# A helical minibinder against a winged helix domain

The starting design was a 74-residue minibinder with three helices and many acidic side chains. Its target was a winged helix DNA-binding domain-containing protein from Actinomycetes, and the model could not place it on that target with confidence. All structures and binding changes described here are computational predictions, not experimental observations.

Target: MSGRSVQLDGHLGRVLILLRHFGSTGETPLEGLTKLAKLDFLMRYPAFTDRLLAELGADWELGTEPTESEQLAVESRMVRYKYGPWDDRYYPVLGSLAGLGLITVTKKGRALVMNLTVSGAAVAADLANHEDWSQVDLRASFLHRHFDVTGSRLKKLIYTKLPEVVDRPIRTTI

Starting design: QSSAFLATLRSKLGALYDKYIEFDEDFVSDTEAQDDLADSEDFDDESDAAAEELADRFYDYLQSFVDEFRELLR

Folding the sequences together gives this model.
Amino acid sequence: MSGRSVQLDGHLGRVLILLRHFGSTGETPLEGLTKLAKLDFLMRYPAFTDRLLAELGADWELGTEPTESEQLAVESRMVRYKYGPWDDRYYPVLGSLAGLGLITVTKKGRALVMNLTVSGAAVAADLANHEDWSQVDLRASFLHRHFDVTGSRLKKLIYTKLPEVVDRPIRTTI
Amino acid sequence: QSSAFLATLRSKLGALYDKYIEFDEDFVSDTEAQDDLADSEDFDDESDAAAEELADRFYDYLQSFVDEFRELLR
């Protein structure tokens, strides 16, 4: 119980920060749960993002690099995640943000479209200026510059370049 | 003030998340498959209908969560 409760704020904050950079009123709102989930995977696991960048011949920008602790976690073991990078059950998170009036979630044909409200943008900006979240904001900005493609293209990129993410039996974690 | 709000939110959300965390993880897998099909050249009428049904189910579950969440804040 307590471990799950402690991590709720982290999930809410990461999604607000991602939408601060990927969703915007009147431009390119974030479309599709797959895109959200893949961007959040790259945000949560910067050591995997580091490997992806190396495969693409690209580099981190200053201050966006994974920490030593994050790098050592990948290098020291093959971590099998219980539900994979896409198992965080995003609609309780989205439901909470929508219920607080911080985001909109609409249906556009087959896609779910997510965007910040005016209140959500204000909260996300305040969060981005907080010491504990400025690194998360820098990474989201970096992801926007380098990985603003469709969710299916992100999935293809991740699965092609990170084979350990793919080599899982059905219903196991990565 | 912000700390008190976050603490209250965390407590209420913890209980709500526990209630909904046992939804079938197959929704995540099905969502990825339908998003992939929606971007592909192989998309057909049956795939389109299945994708729309899945989106409706996710939207309905999301709306249900939003309604319960707002009741918790009252």

Each variant was built on the current lead, meaning the best design up to that point, and compared with it. Mutations always refer to the binder.

## Asp18Leu

With Asp18Leu, the binder was predicted to bind about as strongly as before. The mutation traded a charge in helix 1 for a hydrophobic side chain, but neither version had a reliable pose from which to read contacts. The starting design remained the current lead.

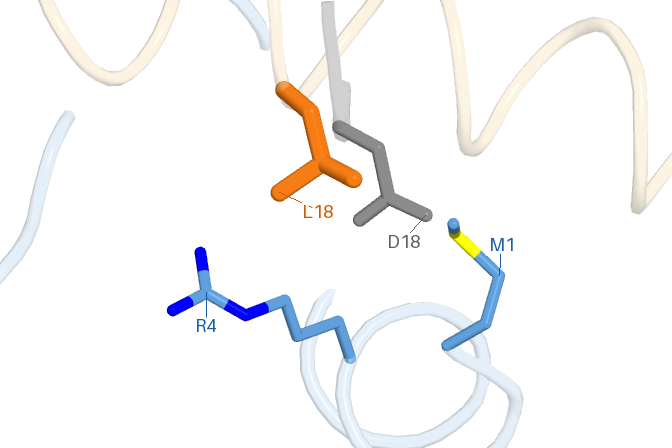
Asp18Leu near target Met1 and Arg4, with the old side chain in gray, the new one in orange and target residues in blue. Throughout, dashed lines are the polar contacts of just the one model drawn; the description keeps to bonds found in a majority of the models.

## Phe5Tyr/Asp18Glu/Val28Pro

As for Phe5Tyr/Asp18Glu/Val28Pro, the model had it binding far more tightly. A defined pose emerged, with Pro28 in helix 2 resting against target Tyr83 and Trp86. Tyr5 and Glu18, in helix 1, made no consistent contact.

Proline packs well against aromatic rings and can stabilize the beginning of a helix. That made it a plausible contributor, although it was not tested alone. All three mutations were carried forward.

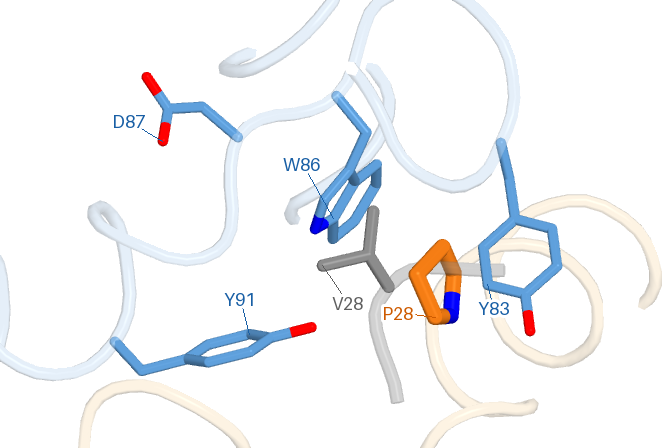
Val28Pro with target Tyr83, Trp86, Asp87 and Tyr91.

## Gly14Gln/Asp35Glu

For Gly14Gln/Asp35Glu, predicted affinity improved. In helix 1, Gly14 had made no lasting contact, whereas Gln14 grazed target Ser5 and Val6. In helix 2, Glu35 kept the aspartate's hydrogen bond to target Thr34 and added a backbone hydrogen bond with target Ser152. Binder Tyr59 also came to lie against target Leu112.

The longer side chains may have reached the target more easily, and replacing glycine may have steadied helix 1. This variant became the current lead.

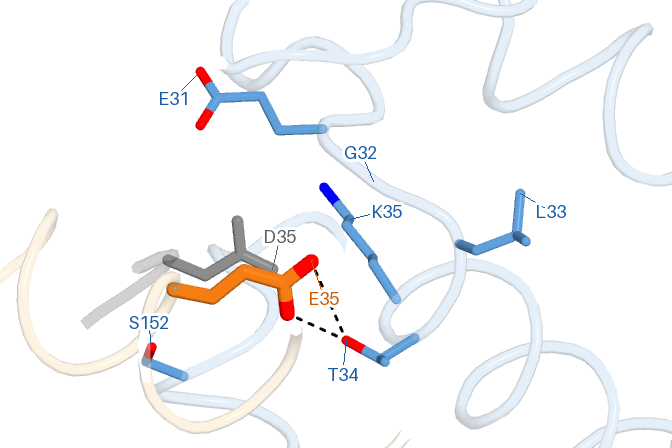
Asp35Glu with target residues including Leu33, Thr34 and Ser152.

## Glu25Lys/Glu32Phe

Against the target, Glu25Lys/Glu32Phe was predicted to perform far worse than the current lead. The binder no longer had a dependable pose. Glu25, in a loop, had made no stable contact, but Glu32 in helix 2 had formed a salt bridge with target Lys38, packed against Lys155 and hydrogen-bonded to Tyr159.

Phenylalanine can supply neither the charge nor the hydrogen bond, a likely cause of the decline, though the charge reversal at position 25 may have contributed. Both mutations were discarded.

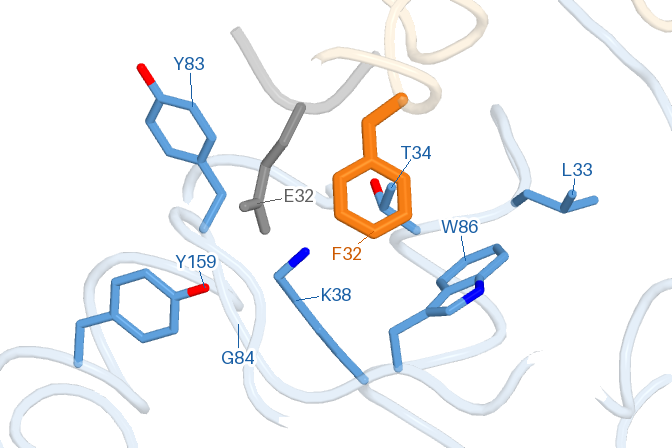
Glu32Phe, laid onto the earlier pose, with target residues including Lys38, Tyr83, Trp86 and Tyr159.

## Thr31Gln/Glu32Phe

Per the model, binding fell sharply after Thr31Gln/Glu32Phe. In helix 2, Thr31 had packed against target Thr34, while Gln31 only brushed Leu33 and Thr34. Phe32 lay against target Thr34 and the loop from Tyr83 to Trp86, giving up the glutamate's contacts with Lys38, Lys155 and Tyr159.

The ring thus found a surface, but its packing apparently did not repay the lost interactions. The current lead stood.

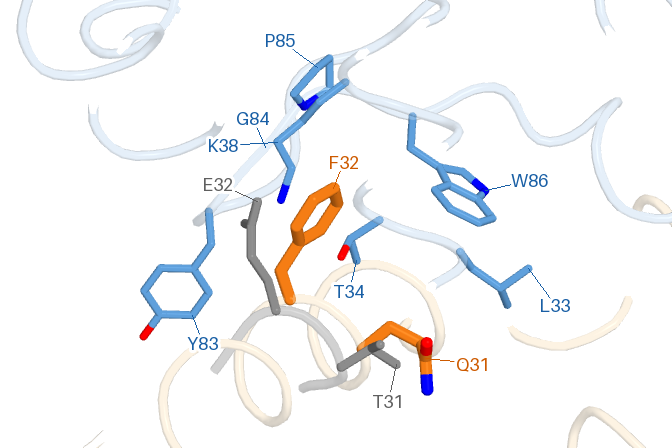
Thr31Gln/Glu32Phe with target residues including Thr34, Lys38, Tyr83 and Trp86.

## Ser29Tyr/Asp39Glu

With Ser29Tyr/Asp39Glu, the binder was expected to bind much less strongly. Both sites lay in helix 2. Ser29 had sat against target Tyr83, and Asp39 had hydrogen-bonded to target Ser152. In the variant the pose shifted, leaving Tyr29 just within reach of target Arg110 and Glu39 without a regular partner.

Binder Ile21, Thr31 and Glu32 also lost contacts, with target Asp88, Thr34 and Tyr159 respectively. Either larger side chain might have disturbed the fit, and neither was kept.

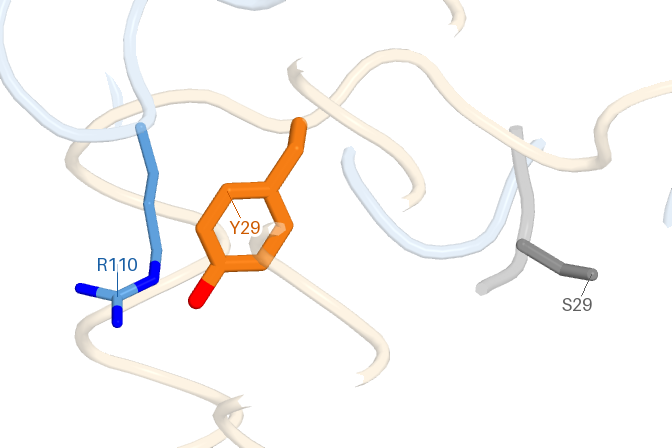
Ser29Tyr near target Arg110, with the old binder laid onto the new pose.

## Asp24Gly

In the case of Asp24Gly, computed binding was far looser. The aspartate, in the loop after helix 1, had only skimmed target Tyr91, and the glycine skimmed Asp88 and Tyr91, so local contacts explained little.

Elsewhere, binder Tyr17, Ile21 and Ala55 lost their packing against target Pro92, Asp88 and Lys107 respectively, and binder Glu25 came close to the like-charged Asp88. Glycine's flexibility may have loosened a loop that positioned these residues. Asp24 was retained.

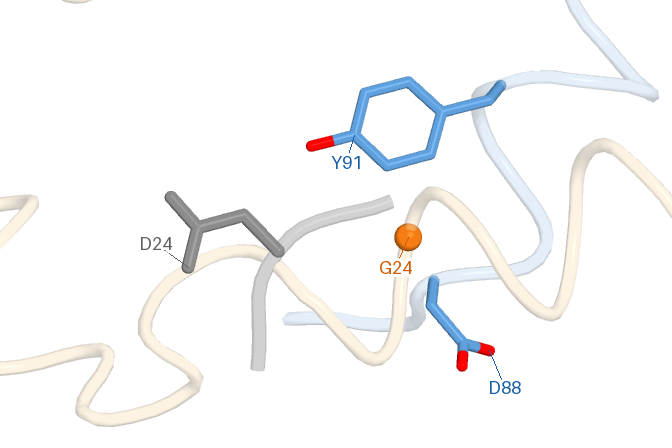
Asp24Gly with target Asp88 and Tyr91, the old binder laid onto the new pose.

## Asp48Leu/Asp56Ser

For Asp48Leu/Asp56Ser, modelled affinity rose. Both helix 3 aspartates had formed salt bridges, Asp48 with target Arg110 and Asp56 with target Lys107. Leu48 instead packed against Arg110, while Ser56 made only slight contact with Lys107.

Binder Phe27 gained packing against target Trp86, and binder Glu35 gained contact with target Gly32 and a hydrogen bond to the Leu33 backbone. Binder Thr31, Glu52 and Tyr59 lost some packing. Exposed salt bridges compete with water and can be worth little, which may explain why these were dispensable. The pair was carried forward.

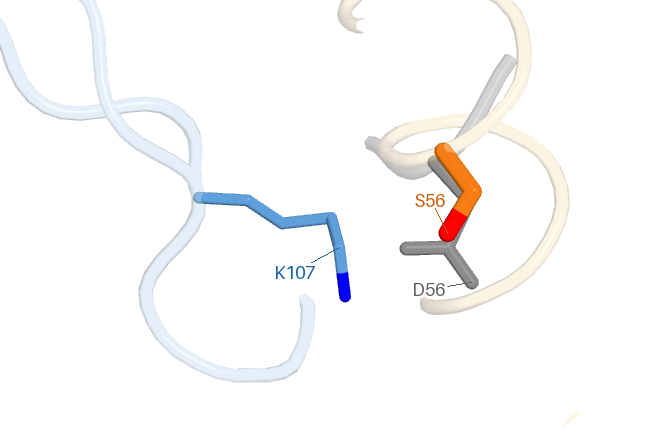
Asp56Ser beside target Lys107.

## Tyr17Asn/Ser29Asp/Glu32Phe

Tyr17Asn/Ser29Asp/Glu32Phe fared far worse than the current lead in the prediction. No trustworthy pose remained. Tyr17 in helix 1 had covered target Leu8 and Pro92, Ser29 had met Tyr83, and Glu32 had bridged to both Lys38 and Lys155 while hydrogen-bonding to Tyr159.

Hydrophobic and charged contacts were removed together, so their costs could not be separated. Glu32Phe had nevertheless accompanied a large predicted loss in three different combinations. The variant was dropped.

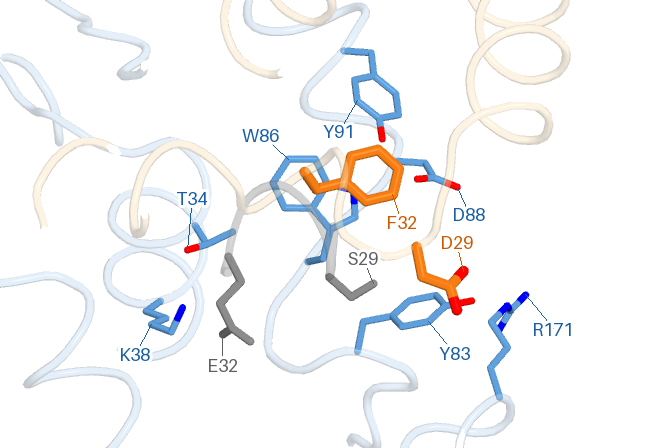
Ser29Asp and Glu32Phe, laid onto the earlier pose, with target residues including Lys38, Tyr83 and Trp86.

## Ala55Leu/Val66Ile

According to the model, Ala55Leu/Val66Ile moved binding steeply downward. The binder's placement became uncertain. In helix 3, Ala55 had lain against target Lys107, and Val66 against Gly95, Ala98 and Gly99.

Glycine and alanine allow a neighbouring helix to approach closely, so extra bulk at either binder position could have pushed the surfaces apart. The smaller residues stayed.

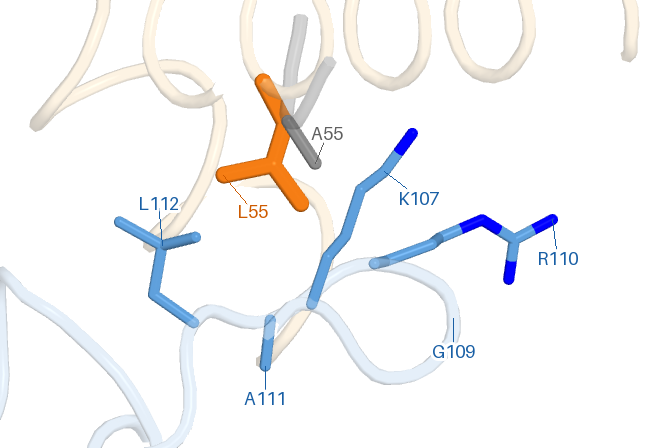
Ala55Leu with target residues including Lys107, Arg110 and Leu112.

## Tyr17Ile/Tyr20Phe/Pro28Val

Given Tyr17Ile/Tyr20Phe/Pro28Val, the binder was predicted to bind far more weakly. It again lacked a settled pose. Tyr17 had packed against target Leu8 and Pro92, its helix 1 neighbour Tyr20 had lightly touched Tyr91 and Pro92, and Pro28 had rested on Tyr83 and Trp86.

All three replacements were hydrophobic, suggesting that hydrophobicity alone was not enough. The result fitted a role for Pro28 without isolating it, and the current lead was unchanged.

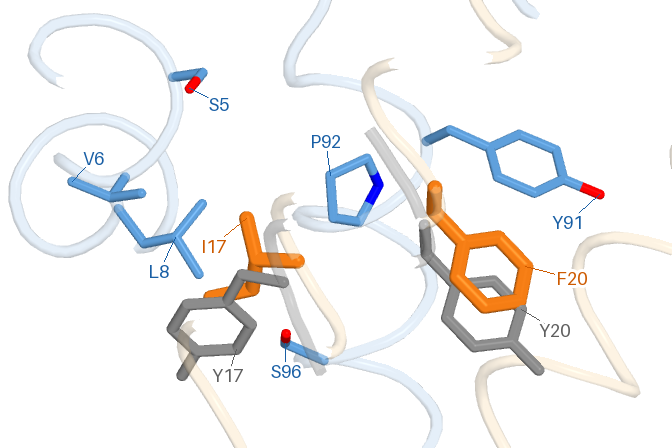
Tyr17Ile and Tyr20Phe with target residues including Leu8, Tyr91 and Pro92.

## Glu18Asp/Phe23Tyr/Phe27Tyr

As for Glu18Asp/Phe23Tyr/Phe27Tyr, predicted binding was much looser. Position 18 had no persistent contact in either form. Phe23, in the loop, had packed against target Tyr91, a contact that Tyr23 lost. Phe27 in helix 2 had touched target Leu33, Trp86 and Tyr91, but Tyr27 kept only Tyr91.

The pose shifted, separating binder Ile21 from target Asp88 and Arg89, and binder Pro28 from Trp86. Added hydroxyls may have been hard to accommodate on this largely hydrophobic patch. None of the mutations was kept.

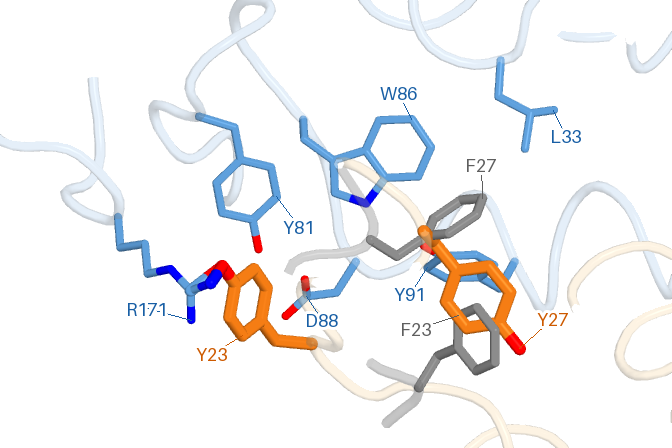
Phe23Tyr and Phe27Tyr with target residues including Leu33, Trp86 and Tyr91.

## Asp39Ser

For Asp39Ser, computed affinity declined greatly. The model could no longer place the binder reliably. Asp39 had packed against target Thr150 and Ser152 and hydrogen-bonded to both the backbone and side chain of Ser152.

Serine is shorter and uncharged, while the longer glutamate had lost this contact in an earlier double mutant. The site therefore seemed to require both a carboxylate and aspartate's particular reach. Asp39 stayed.

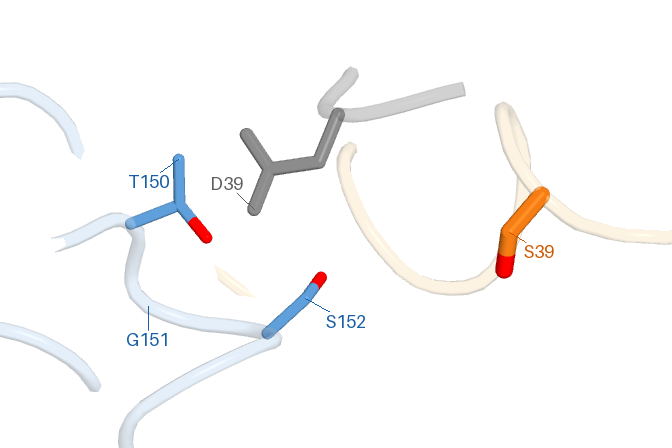
Asp39Ser, laid onto the earlier pose, with target Thr150, Gly151 and Ser152.

## Phe58Val

Against the target, Phe58Val was predicted to outperform the current lead. In helix 3, Phe58 had contacted target Leu33, Tyr91 and Leu112, and Val58 kept the latter two. Binder Ile21, Thr31 and Glu52 gained packing against target Val6, Thr34 and Gly109 respectively. In exchange, binder Phe27 left Tyr91, Glu35 left Gly32, and Glu32 lost its salt bridge to Lys155.

The smaller hydrophobic side chain may have let the helices seat more comfortably. This variant became the current lead.

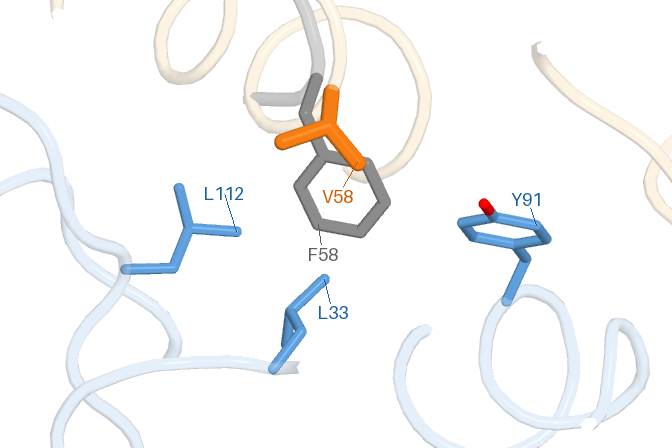
Phe58Val with target Leu33, Tyr91 and Leu112.

## Tyr17Asn/Ser29Glu/Thr31Gln

Per the model, binding dropped markedly after Tyr17Asn/Ser29Glu/Thr31Gln. Tyr17 had spanned target Val6, Leu8 and Pro92, whereas Asn17 reached only Pro92. Position 29 exchanged packing on target Tyr83 for a salt bridge with Arg171, and position 31 moved from target Thr34 to Leu33.

Binder Glu32 regained its bridge to target Lys155, and Glu35 and Asp39 added packing. However, binder Gln14 and Ile21 lost target Val6, and binder Phe23 lost Tyr91. The new contacts apparently could not offset the loosening around helix 1, and the variant was set aside.

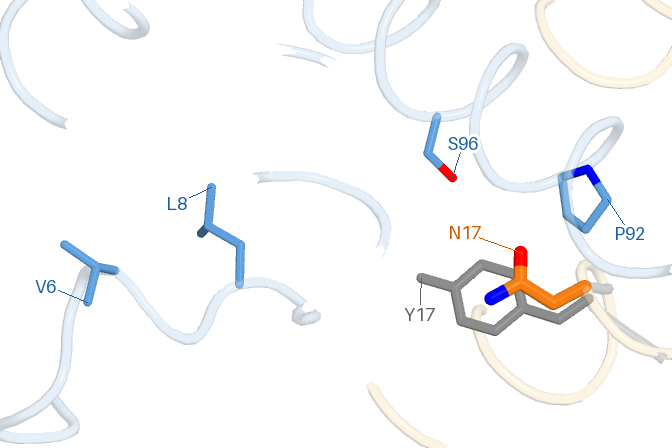
Tyr17Asn with target Val6, Leu8, Pro92 and Ser96.

## The overall best design

The best design carried Phe5Tyr/Gly14Gln/Asp18Glu/Val28Pro/Asp35Glu/Asp48Leu/Asp56Ser/Phe58Val. It was predicted to bind far better than the starting design, with a confidently modelled interface.

Final design: QSSAYLATLRSKLQALYEKYIEFDEDFPSDTEAQEDLADSEDFDDESLAAAEELASRVYDYLQSFVDEFRELLR

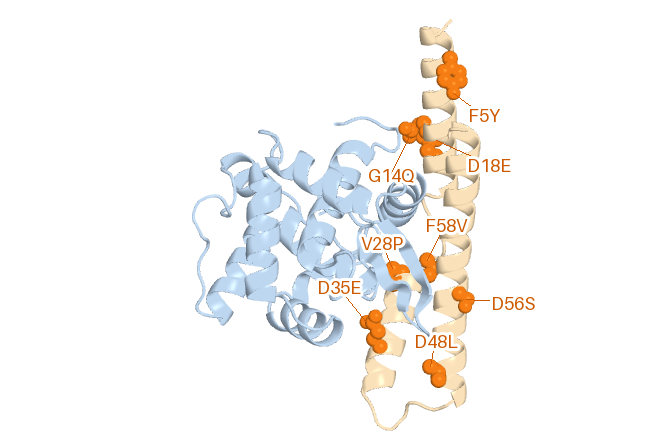
The final complex, with the target in pale blue, the binder in pale orange and side chains that differ from the start as orange spheres.

## What this target wants from a binder

The predictions favored a broad hydrophobic contact. Binder Tyr17 and Ile21 covered target Val6 and Pro92, Phe27 and Pro28 met Trp86, and Phe23, Val58, Tyr61 and Leu62 gathered around Tyr91. Binder Phe65 and Phe69 lay along the target helix from Pro92 to Leu100, though neither was varied.

They also favored precisely placed acids on helix 2: Glu32 for target Lys38 and Tyr159, Glu35 for Thr34, and Asp39 for Ser152. On helix 3, they favored modest side chains at positions 55, 58 and 66, and did not require acids opposite target Lys107 and Arg110.

The clearest changes to avoid, each tested alone, were glycine at position 24 and serine at 39. Evidence from combined mutations also argued against phenylalanine at 32, replacing Tyr17 or Pro28, adding hydroxyls at 23 and 27, and enlarging positions 29, 31, 55 or 66.